The target is an excisionase from Leptotrichiaceae, or possibly a single domain of it. The site of interest combines one face of a helix with a loop and the strand that follows it. The binder is an antibody Fv.

Target sequence: MKITLTVKEAAEFTKLGEQQIRVGLQRKILPFGIAIGKPSKTRKDFIVYRYHIPIKKVEDYMGIKYDDYLKNIV

Starting design: VH: QVQLQESGPGLVKPSETLSLTCTVSGFSISGYDWSWIRQPPGKGLEWIGYISYDGSTYFHSPLKSRVTISVDTSKNQFSLKLSSVTAADTAVYYCAKLSFRVGDSDEVPIQRAYWGQGTLVTVSS VL: DIQMTQSPSSLSASVGDRVTITCRASENIYDDLAWYQQKQGKAPKLLLYAADSLEDGVPSRFSGSGSGTDYTLTISSLQPEDFATYFCQHYFNKPPTFGQGTKLEIK

Predicted structure:
């Protein structure tokens, strides 16, 4: 059972750009997920982000169900 | 501590090739992005180009046909060549470690810019 | 390419003044903006990154603000050592580009 979206899936659903979502989550501007950062193991002065984007939070943001969105993709 | 130092001739004749080397100390040149920037006297900063951690290069479009940037990992150096110079290429040339976001990358820089001291290159007969 | 436009081009001010310098990007740069100070004959020195984050060792009188396309550097009480040229630079994508600079002069 799918309970989270990738950045790409969230971008397709919300019509936001992928980078808008990454930066929006990193800076806590967007309400539908979190960005979890860890220092890079291989590159000094870099943070590696992973994202947690619950489907229900994106649905609340959009006002429509993700399953309904998928049924209507042309 | 990361330190960058430019070296090369301070005087270059018109139509010849400007050649500079940046020596990096404090950690390995591999795995990072390295830039050349120039500043004509009394003017602003112009980014020339960079060489990325994967060896790919990107150049400022007006200069692209004349610019080469390369890396020598055995010497921990990267280099700039600018061909067919004119008086308009007279500037202070800086090497720098500048990080920037790549849109499809999960690695995001904590911007900690490191600049060399700069070297004046004069293009004159 | 993203163009960065600074204003003003130059500014005269006295010690103790509050100074603001603005920077506008041609498109959203998502706070991926750095501010540099450059004293004559010296390399640029990083002051702020991520629009409002102060680099280590930079005095707290320097601050940044803004979002989207419009950003501001503020010096809250100008000191004699602050007379310099200031540049903004985005690092949102390649190429990273600079504003044309703002020369801050003593009145």
């Amino acid at each position: 059972m799918k309970i989270t979206l990738t950045v790409k899936e969230a971008a397709e659903f919300t019509k936001l750009g992928e980078q808008q979502i990454r930066v929006g989550l990193q800076r806590k501007i967007l309400p539908f997920g979190i960005a979890i950062g860890k220092p890079s193991k291989t590159r000094k002065d870099f943070i590696v982000y992973r994202y947690h984007i619950p489907i229900k939070k994106v649905e609340d943001y959009m006002g429509i169900k993700y399953d309904d969105y998928l049924k209507n993709i042309v | 501590q990361v330190q960058l130092q430019e070296s090369g001739p301070g005087l270059v004749k018109p139509s010849e090739t400007l050649s500079l080397t940046c020596t990096v100390s404090g950690f390995s040149i591999s795995g990072y992005d390295w830039s050349w920037i120039r500043q004509p006297p009394g003017k602003g900063l112009e980014w020339i180009g960079y060489i990325s951690y994967d060896g790919s290069t990107y150049f400022h479009s007006p200069l692209k046909s004349r610019v080469t940037i390369s890396v020598d990992t055995s010497k921990n150096q990267f280099s700039l060549k600018l061909s067919s110079v004119t008086a308009a290429d007279t500037a202070v040339y800086y090497c720098a470690k500048l990080s920037f976001r790549v849109g499809d990358s999960d690695e995001v820089p904590i911007q900690r810019a490191y600049w060399g001291q700069g070297t004046l290159v004069t293009v004159s007969s | 390419d993203i163009q960065m436009t600074q204003s003003p081009s130059s500014l005269s001010a006295s010690v103790g003044d509050r100074v603001t310098i603005t920077c506008r990007a041609s498109e959203n740069i998502y706070d991926d903006l750095a501010w540099y100070q450059q004293k004559q004959g010296k390399a640029p020195k990083l002051l702020l990154y991520a629009a409002d984050s102060l680099e280590d060792g930079v005095p707290s009188r320097f601050s940044g603000s803004g979002s989207g396309t419009d950003y501001t550097l503020t010096i809250s009480s100008l000191q004699p050592e602050d007379f310099a040229t200031y540049f903004c630079q985005h690092y949102f994508n390649k190429p990273p580009t600079f504003g044309q600079g703002t020369k801050l002069e003593i009145k």

Residues are numbered sequentially along each chain, with H: marking the heavy chain, L: the light chain and no prefix the target. All structures and binding effects here are computed, not measured, and may be mistaken.

The target's helix presents Q19, Q20, R22, V23, Q26 and R27, its loop spans T42 to D45, and its strand carries F46 to Y49 and Y51. At the start, CDR-H3 lies along the strand, with backbone hydrogen bonds from H:D106 to Y49, H:V108 to I47 and H:I110 to D45. H:Y32 and H:Y53 meet the loop, while the light chain covers the helix, where L:D31 and L:D52 form salt bridges with R27. Each trial is compared with the baseline, the best design up to that point.

Trial 1 makes the mutation H:F100->I in CDR-H3, where the phenylalanine has no consistent contact with the target. Predicted affinity rises, and this variant becomes the baseline. The isoleucine only grazes R43 and F46, so direct contact explains little. A compact, beta-branched side chain may help the loop hold its shape.

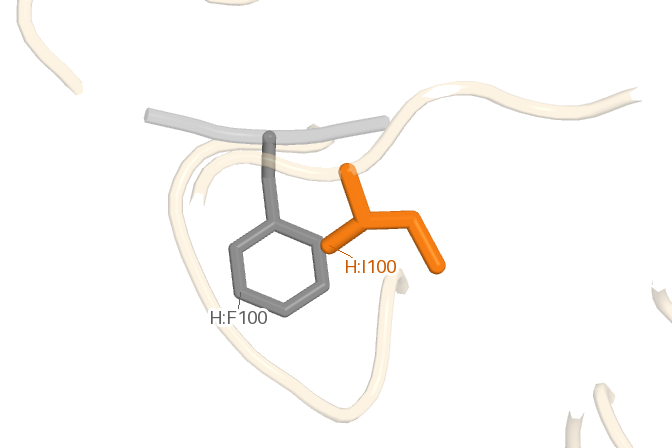
H:F100->I, with the old side chain in gray and the new in orange; target residues, blue in these close-ups, are too distant to appear. In every panel, a dashed line is a polar contact in that particular model; the text counts only contacts that most of the models share.

In trial 2, L:A50->Q lengthens a CDR-L2 residue that just brushes R27. Predicted binding is essentially unchanged, and the alanine stays. The glutamine gains a hydrogen bond to R27 involving backbone, which perhaps adds little beside an arginine already paired with aspartates.

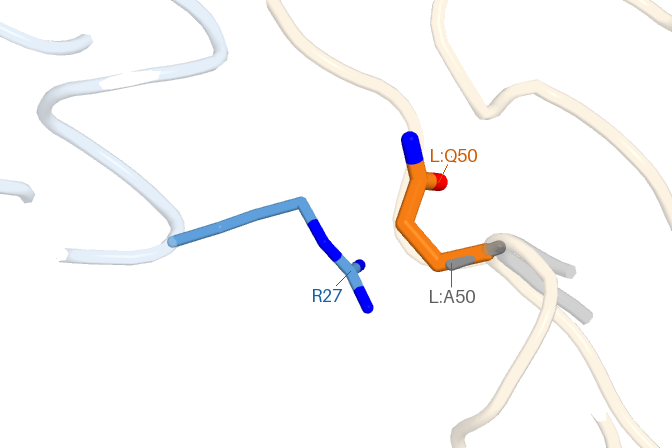
L:A50->Q beside R27.

Trial 3 combines H:R112->L, L:Y30->F and L:D32->L. The arginine rests against D45, the tyrosine lies on Q19, Q20 and V23, and the aspartate has no lasting target contact. Computed binding goes down sharply, and the set is discarded. The variant cannot be placed reliably on the target. Removing a positive charge beside D45 is a plausible cause, but the three changes cannot be separated.

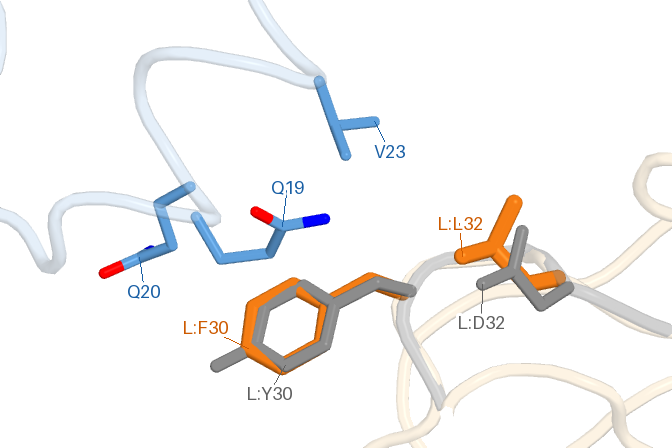
L:Y30->F and L:D32->L near Q19, Q20 and V23, with the two designs superimposed.

Trial 4 changes that same neighbor of D45 on its own, with H:R112->K. The mutation is predicted to be tolerated, without a gain, so the baseline keeps arginine. Lysine touches D45 too, suggesting that either long, positive side chain can serve next to this acidic residue.

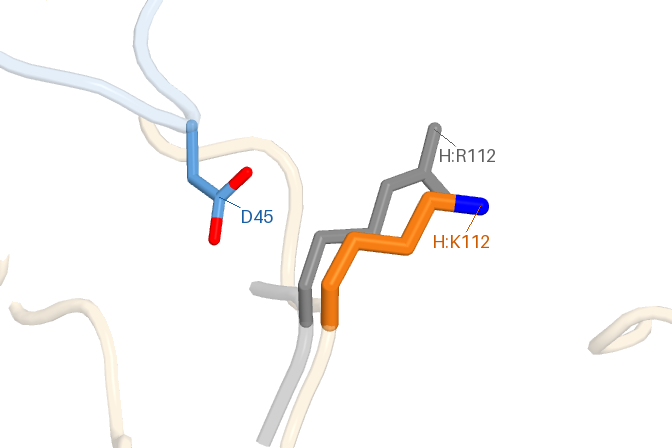
H:R112->K next to D45.

Trial 5 is H:I100->W, replacing the isoleucine that skims R43 and F46. Predicted binding is weaker, and isoleucine remains. The tryptophan finds no stable contact, and H:R112 loses touch with D45. Both aromatic residues fare worse here than isoleucine, possibly because a bulky ring disturbs the arrangement of CDR-H3.

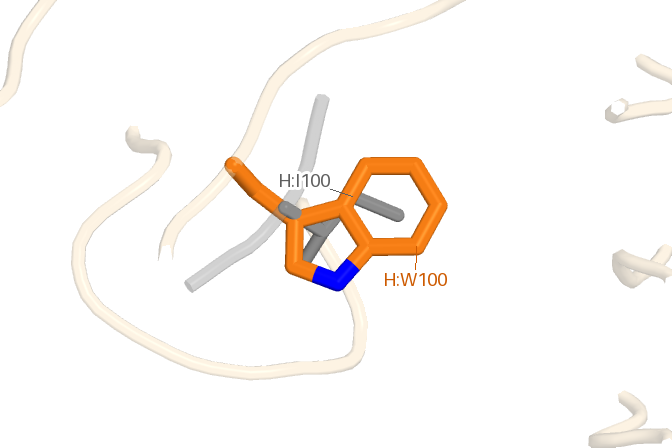
H:I100->W with the two designs superimposed and no target residue near enough to show.

In trial 6, H:S99->D puts a charge on a small residue that sits against F46. Predicted affinity falls steeply, and the mutation is dropped. No dependable bound arrangement emerges. A carboxylate would probably have to shed water beside the phenyl ring, and nearby D45 could repel it.

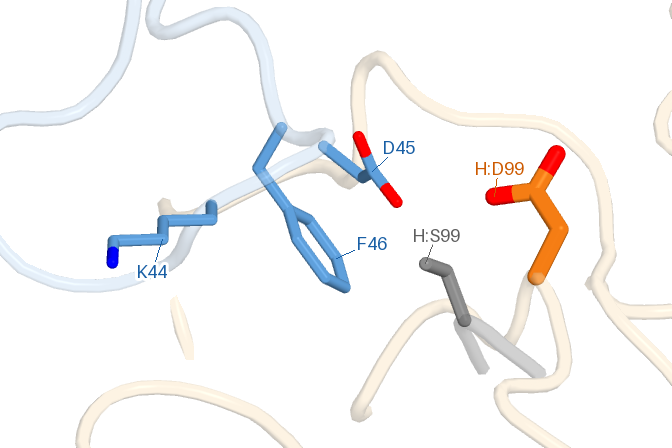
H:S99->D near K44, D45 and F46, with the two designs superimposed.

Trial 7 brings together H:Y53->F, H:D106->L and L:D31->N. The tyrosine contacts T42 and R43. H:D106 has a salt bridge to R22 as well as its backbone bond to Y49, and L:D31 pairs with R27. Computed binding holds about level, and the baseline stands. The phenylalanine keeps the tyrosine's contacts, while leucine and asparagine still touch R22 and R27 respectively. The replaced aspartates' salt bridges and the bond to Y49 are gone, and H:E107 gains contact with F46. Gains may be offsetting losses, so this does not show that each change is harmless alone.

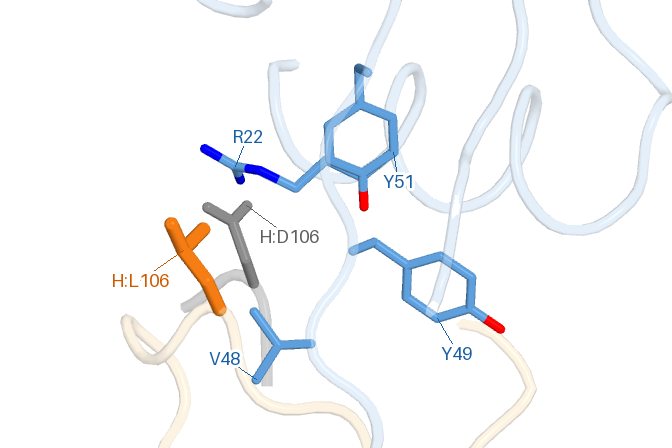
H:D106->L among R22, V48, Y49 and Y51.

Trial 8 tests L:Y30->W, at the CDR-L1 position covering Q19, Q20 and V23. The variant is expected to be a stronger binder and takes over as the baseline. Tryptophan touches the same residues, and H:D104 now reaches Q19. The broader ring likely covers the valine and the glutamine side chains more fully.

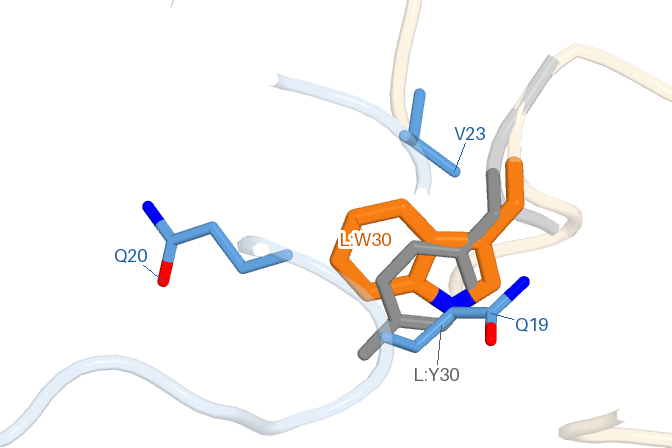
L:Y30->W against Q19, Q20 and V23.

Trial 9 pairs H:S105->A with H:E107->T. The serine is in marginal contact with Q19 and R22, and the glutamate forms a salt bridge with R43. Together they are predicted to be advantageous, and both are carried forward. Alanine settles against R22 and threonine against F46, while the salt bridge and the H:D104 contact with Q19 disappear. An exposed ion pair competes with water, so close packing by shorter side chains may be worth more, though this trial cannot divide the credit.

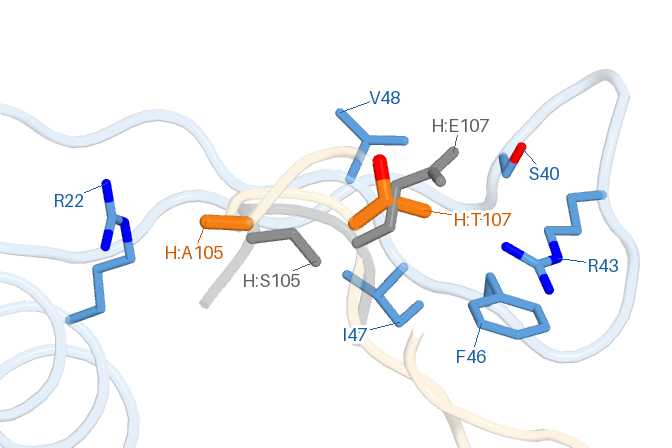
H:S105->A and H:E107->T with R22, S40, R43, F46, I47 and V48.

In trial 10, H:V102->F enlarges a residue that only just reaches R43. Computed binding goes down, so the baseline is unchanged. The phenylalanine makes equally faint contact with R43, and the contacts offer no clear explanation for the loss.

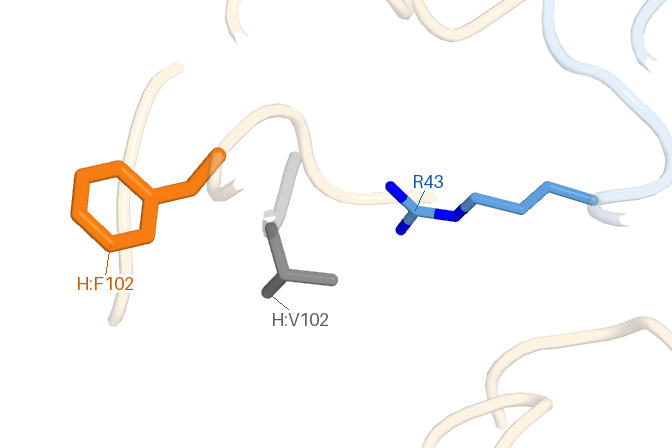
H:V102->F near R43.

Trial 11 makes three mutations in CDR-H3: H:I100->L, H:V102->D and H:V108->W. The isoleucine lightly touches R43 and F46, and H:V102 lightly touches R43. H:V108 lies against Y49 and bonds through its backbone to I47. Predicted binding is much weaker, and none is kept. Yet the new contacts look attractive: aspartate forms a salt bridge with R43, and tryptophan retains the valine's interactions while reaching Q19, R22, V23 and Q26. Leucine grazes only F46, and H:R112 leaves D45. The large ring may crowd the space between helix and strand, but any of the three could be responsible. More contacts need not mean a better fit.

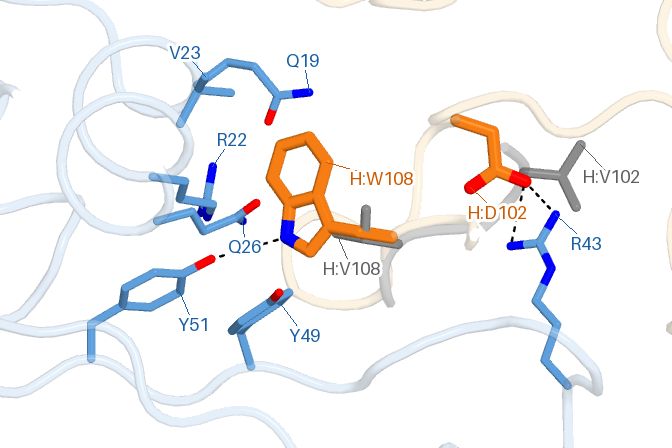
H:V108->W and H:V102->D with Q19, R22, V23, Q26, R43, Y49 and Y51.

Trial 12 combines H:Y50->H, H:V102->F and L:D32->L. Of the old residues, only the valine meets the target, faintly, at R43. Predicted affinity rises, and all three enter the baseline. H:F102 now has a hydrogen bond to R43 involving backbone, whereas neither the histidine nor the leucine makes sustained contact. Since H:V102->F alone was unfavorable, one or both of its companions seem to matter, perhaps by adjusting how the binder's loops sit together.

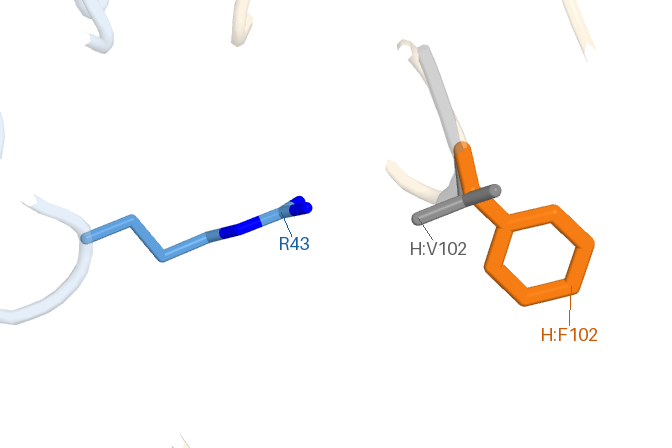
H:V102->F alongside R43.

Trial 13 is H:G31->S in CDR-H1, where the glycine now shares a backbone hydrogen bond with the backbone of K44. The mutation is predicted to be severely damaging, and glycine stays. The binder shifts on the target, and the serine makes a backbone-mediated bond to R43 instead. H:S30 loses its bond to K44, H:K97 its salt bridge to D45, and H:Y32 its contact with D45. In exchange, H:Y32 bonds to the K44 backbone and touches F46, and H:I110 leans on D45. Glycine probably allows a close approach or a backbone shape that serine cannot match.

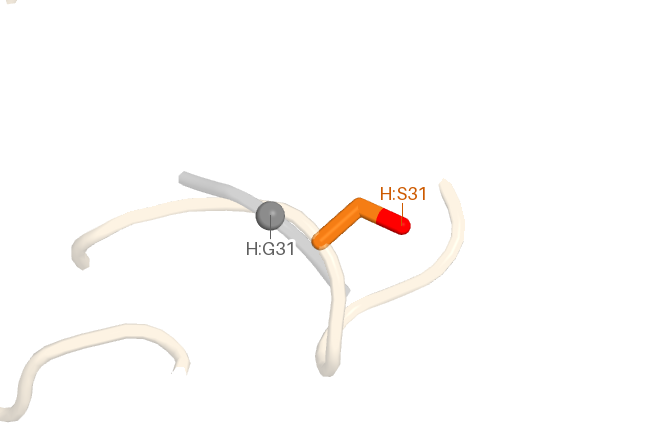
H:G31->S with the two designs superimposed and no target residue within drawing range.

Trial 14 reverses a charge with H:D106->R, at the aspartate that pairs with R22 and bonds to the Y49 backbone. Computed binding drops a long way, and the aspartate is retained. The bond to Y49 survives and L:A50 gains a backbone hydrogen bond with R27, but the salt bridge is lost. Placing one arginine near another probably turns attraction into repulsion.

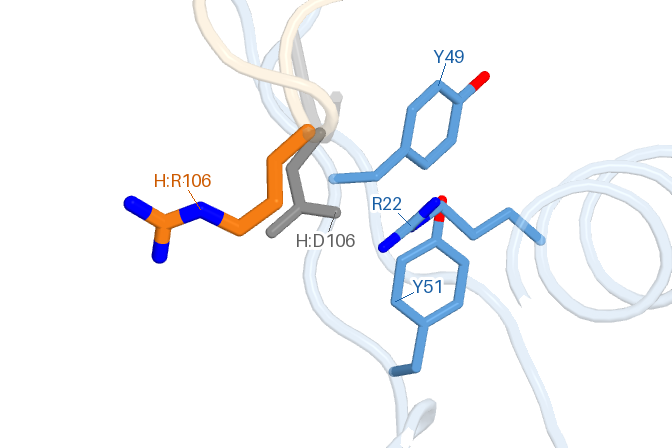
H:D106->R near R22, Y49 and Y51.

Trial 15 gives the same partner of R22 and Y49 a neutral side chain, H:D106->L. This variant is expected to be a far weaker binder and is set aside. Its position on the target is too uncertain to read contacts from. The same mutation was absorbed in trial 7, with two companions and an earlier baseline. The need for the R22 salt bridge therefore appears to depend on the surrounding sequence, and in this design it looks strong.

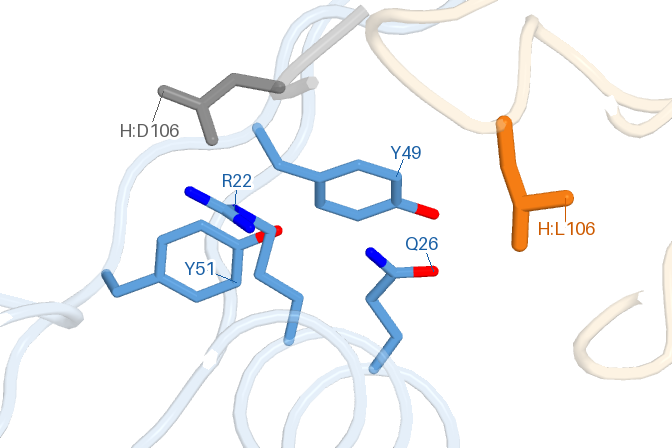
H:D106->L near R22, Q26, Y49 and Y51, with the two designs superimposed.

In trial 16, H:P109->V replaces a proline resting on F46. Predicted affinity falls heavily, so proline remains. The modelling yields no trustworthy complex. Valine is similarly nonpolar, which suggests that the proline ring contributes shape, restraining the backbone between the strand-pairing residues H:V108 and H:I110.

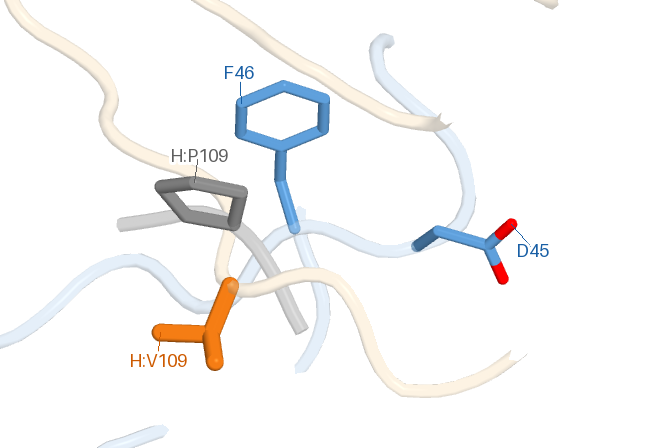
H:P109->V near D45 and F46, with the two designs superimposed.

Trial 17, H:T107->E, restores the starting residue in place of the threonine that contacts F46. Predicted binding is far weaker, and threonine is kept. Glutamate regains the R43 salt bridge, hydrogen bonds to S40 and touches F46 and V48. However, the binder moves much as in trial 13: H:S30 and H:G31 lose their bonds to K44, and H:Y32 leaves D45 for F46 and the K44 backbone. The longer side chain seems to win its own contacts at the expense of the CDR-H1 fit. This isolates the advantage of threonine over glutamate, at least in this baseline.

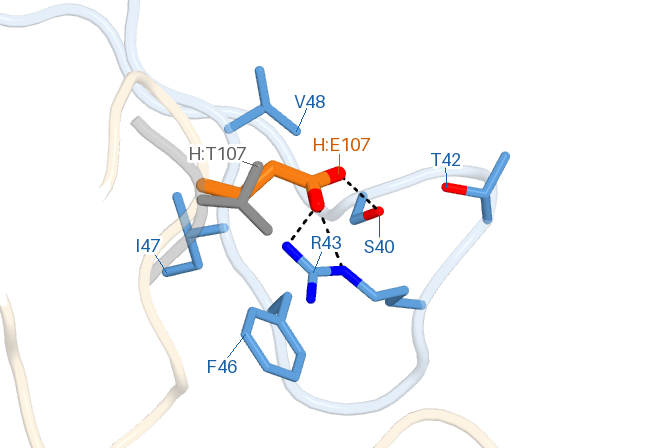
H:T107->E with S40, T42, R43, F46, I47 and V48.

The best design overall comes from trial 12. It carries H:Y50->H, H:F100->I, H:V102->F, H:S105->A, H:E107->T, L:Y30->W and L:D32->L. Its predicted binding is far stronger than that of the start, and its interface is modelled with confidence.

Final design: VH: QVQLQESGPGLVKPSETLSLTCTVSGFSISGYDWSWIRQPPGKGLEWIGHISYDGSTYFHSPLKSRVTISVDTSKNQFSLKLSSVTAADTAVYYCAKLSIRFGDADTVPIQRAYWGQGTLVTVSS VL: DIQMTQSPSSLSASVGDRVTITCRASENIWDLLAWYQQKQGKAPKLLLYAADSLEDGVPSRFSGSGSGTDYTLTISSLQPEDFATYFCQHYFNKPPTFGQGTKLEIK

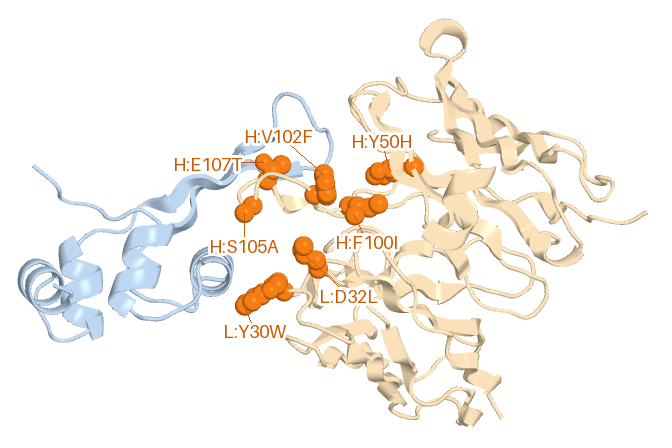
The whole final complex, with the target in pale blue, the binder in pale orange and the side chains that differ from the start as orange spheres.

For this target, the predictions favor a CDR-H3 that runs along the strand, with H:D106, H:V108 and H:I110 bonding to the backbone of Y49, I47 and D45. Around F46 they favor small, uncharged side chains: serine at H:99, threonine at H:107 and proline at H:109. Isoleucine is preferred to an aromatic at H:100, and glycine at H:31 appears to let CDR-H1 fit closely against K44.

On the helix, they favor a broad aromatic at L:30 over Q19, Q20 and V23, and an aspartate at H:106 facing R22. The best design also keeps L:D31 and L:D52 against R27, and the positive H:K97 and H:R112 beside D45, although these are less directly tested.

The changes to avoid are an acid at H:99, serine at H:31, valine in place of the H:109 proline, and removal or reversal of the H:106 charge on its own. A salt bridge to R43 is not worth pursuing for its own sake, since both variants that add one have much weaker predicted binding. New contacts appear useful only when they leave the fit along the target's loop and strand intact.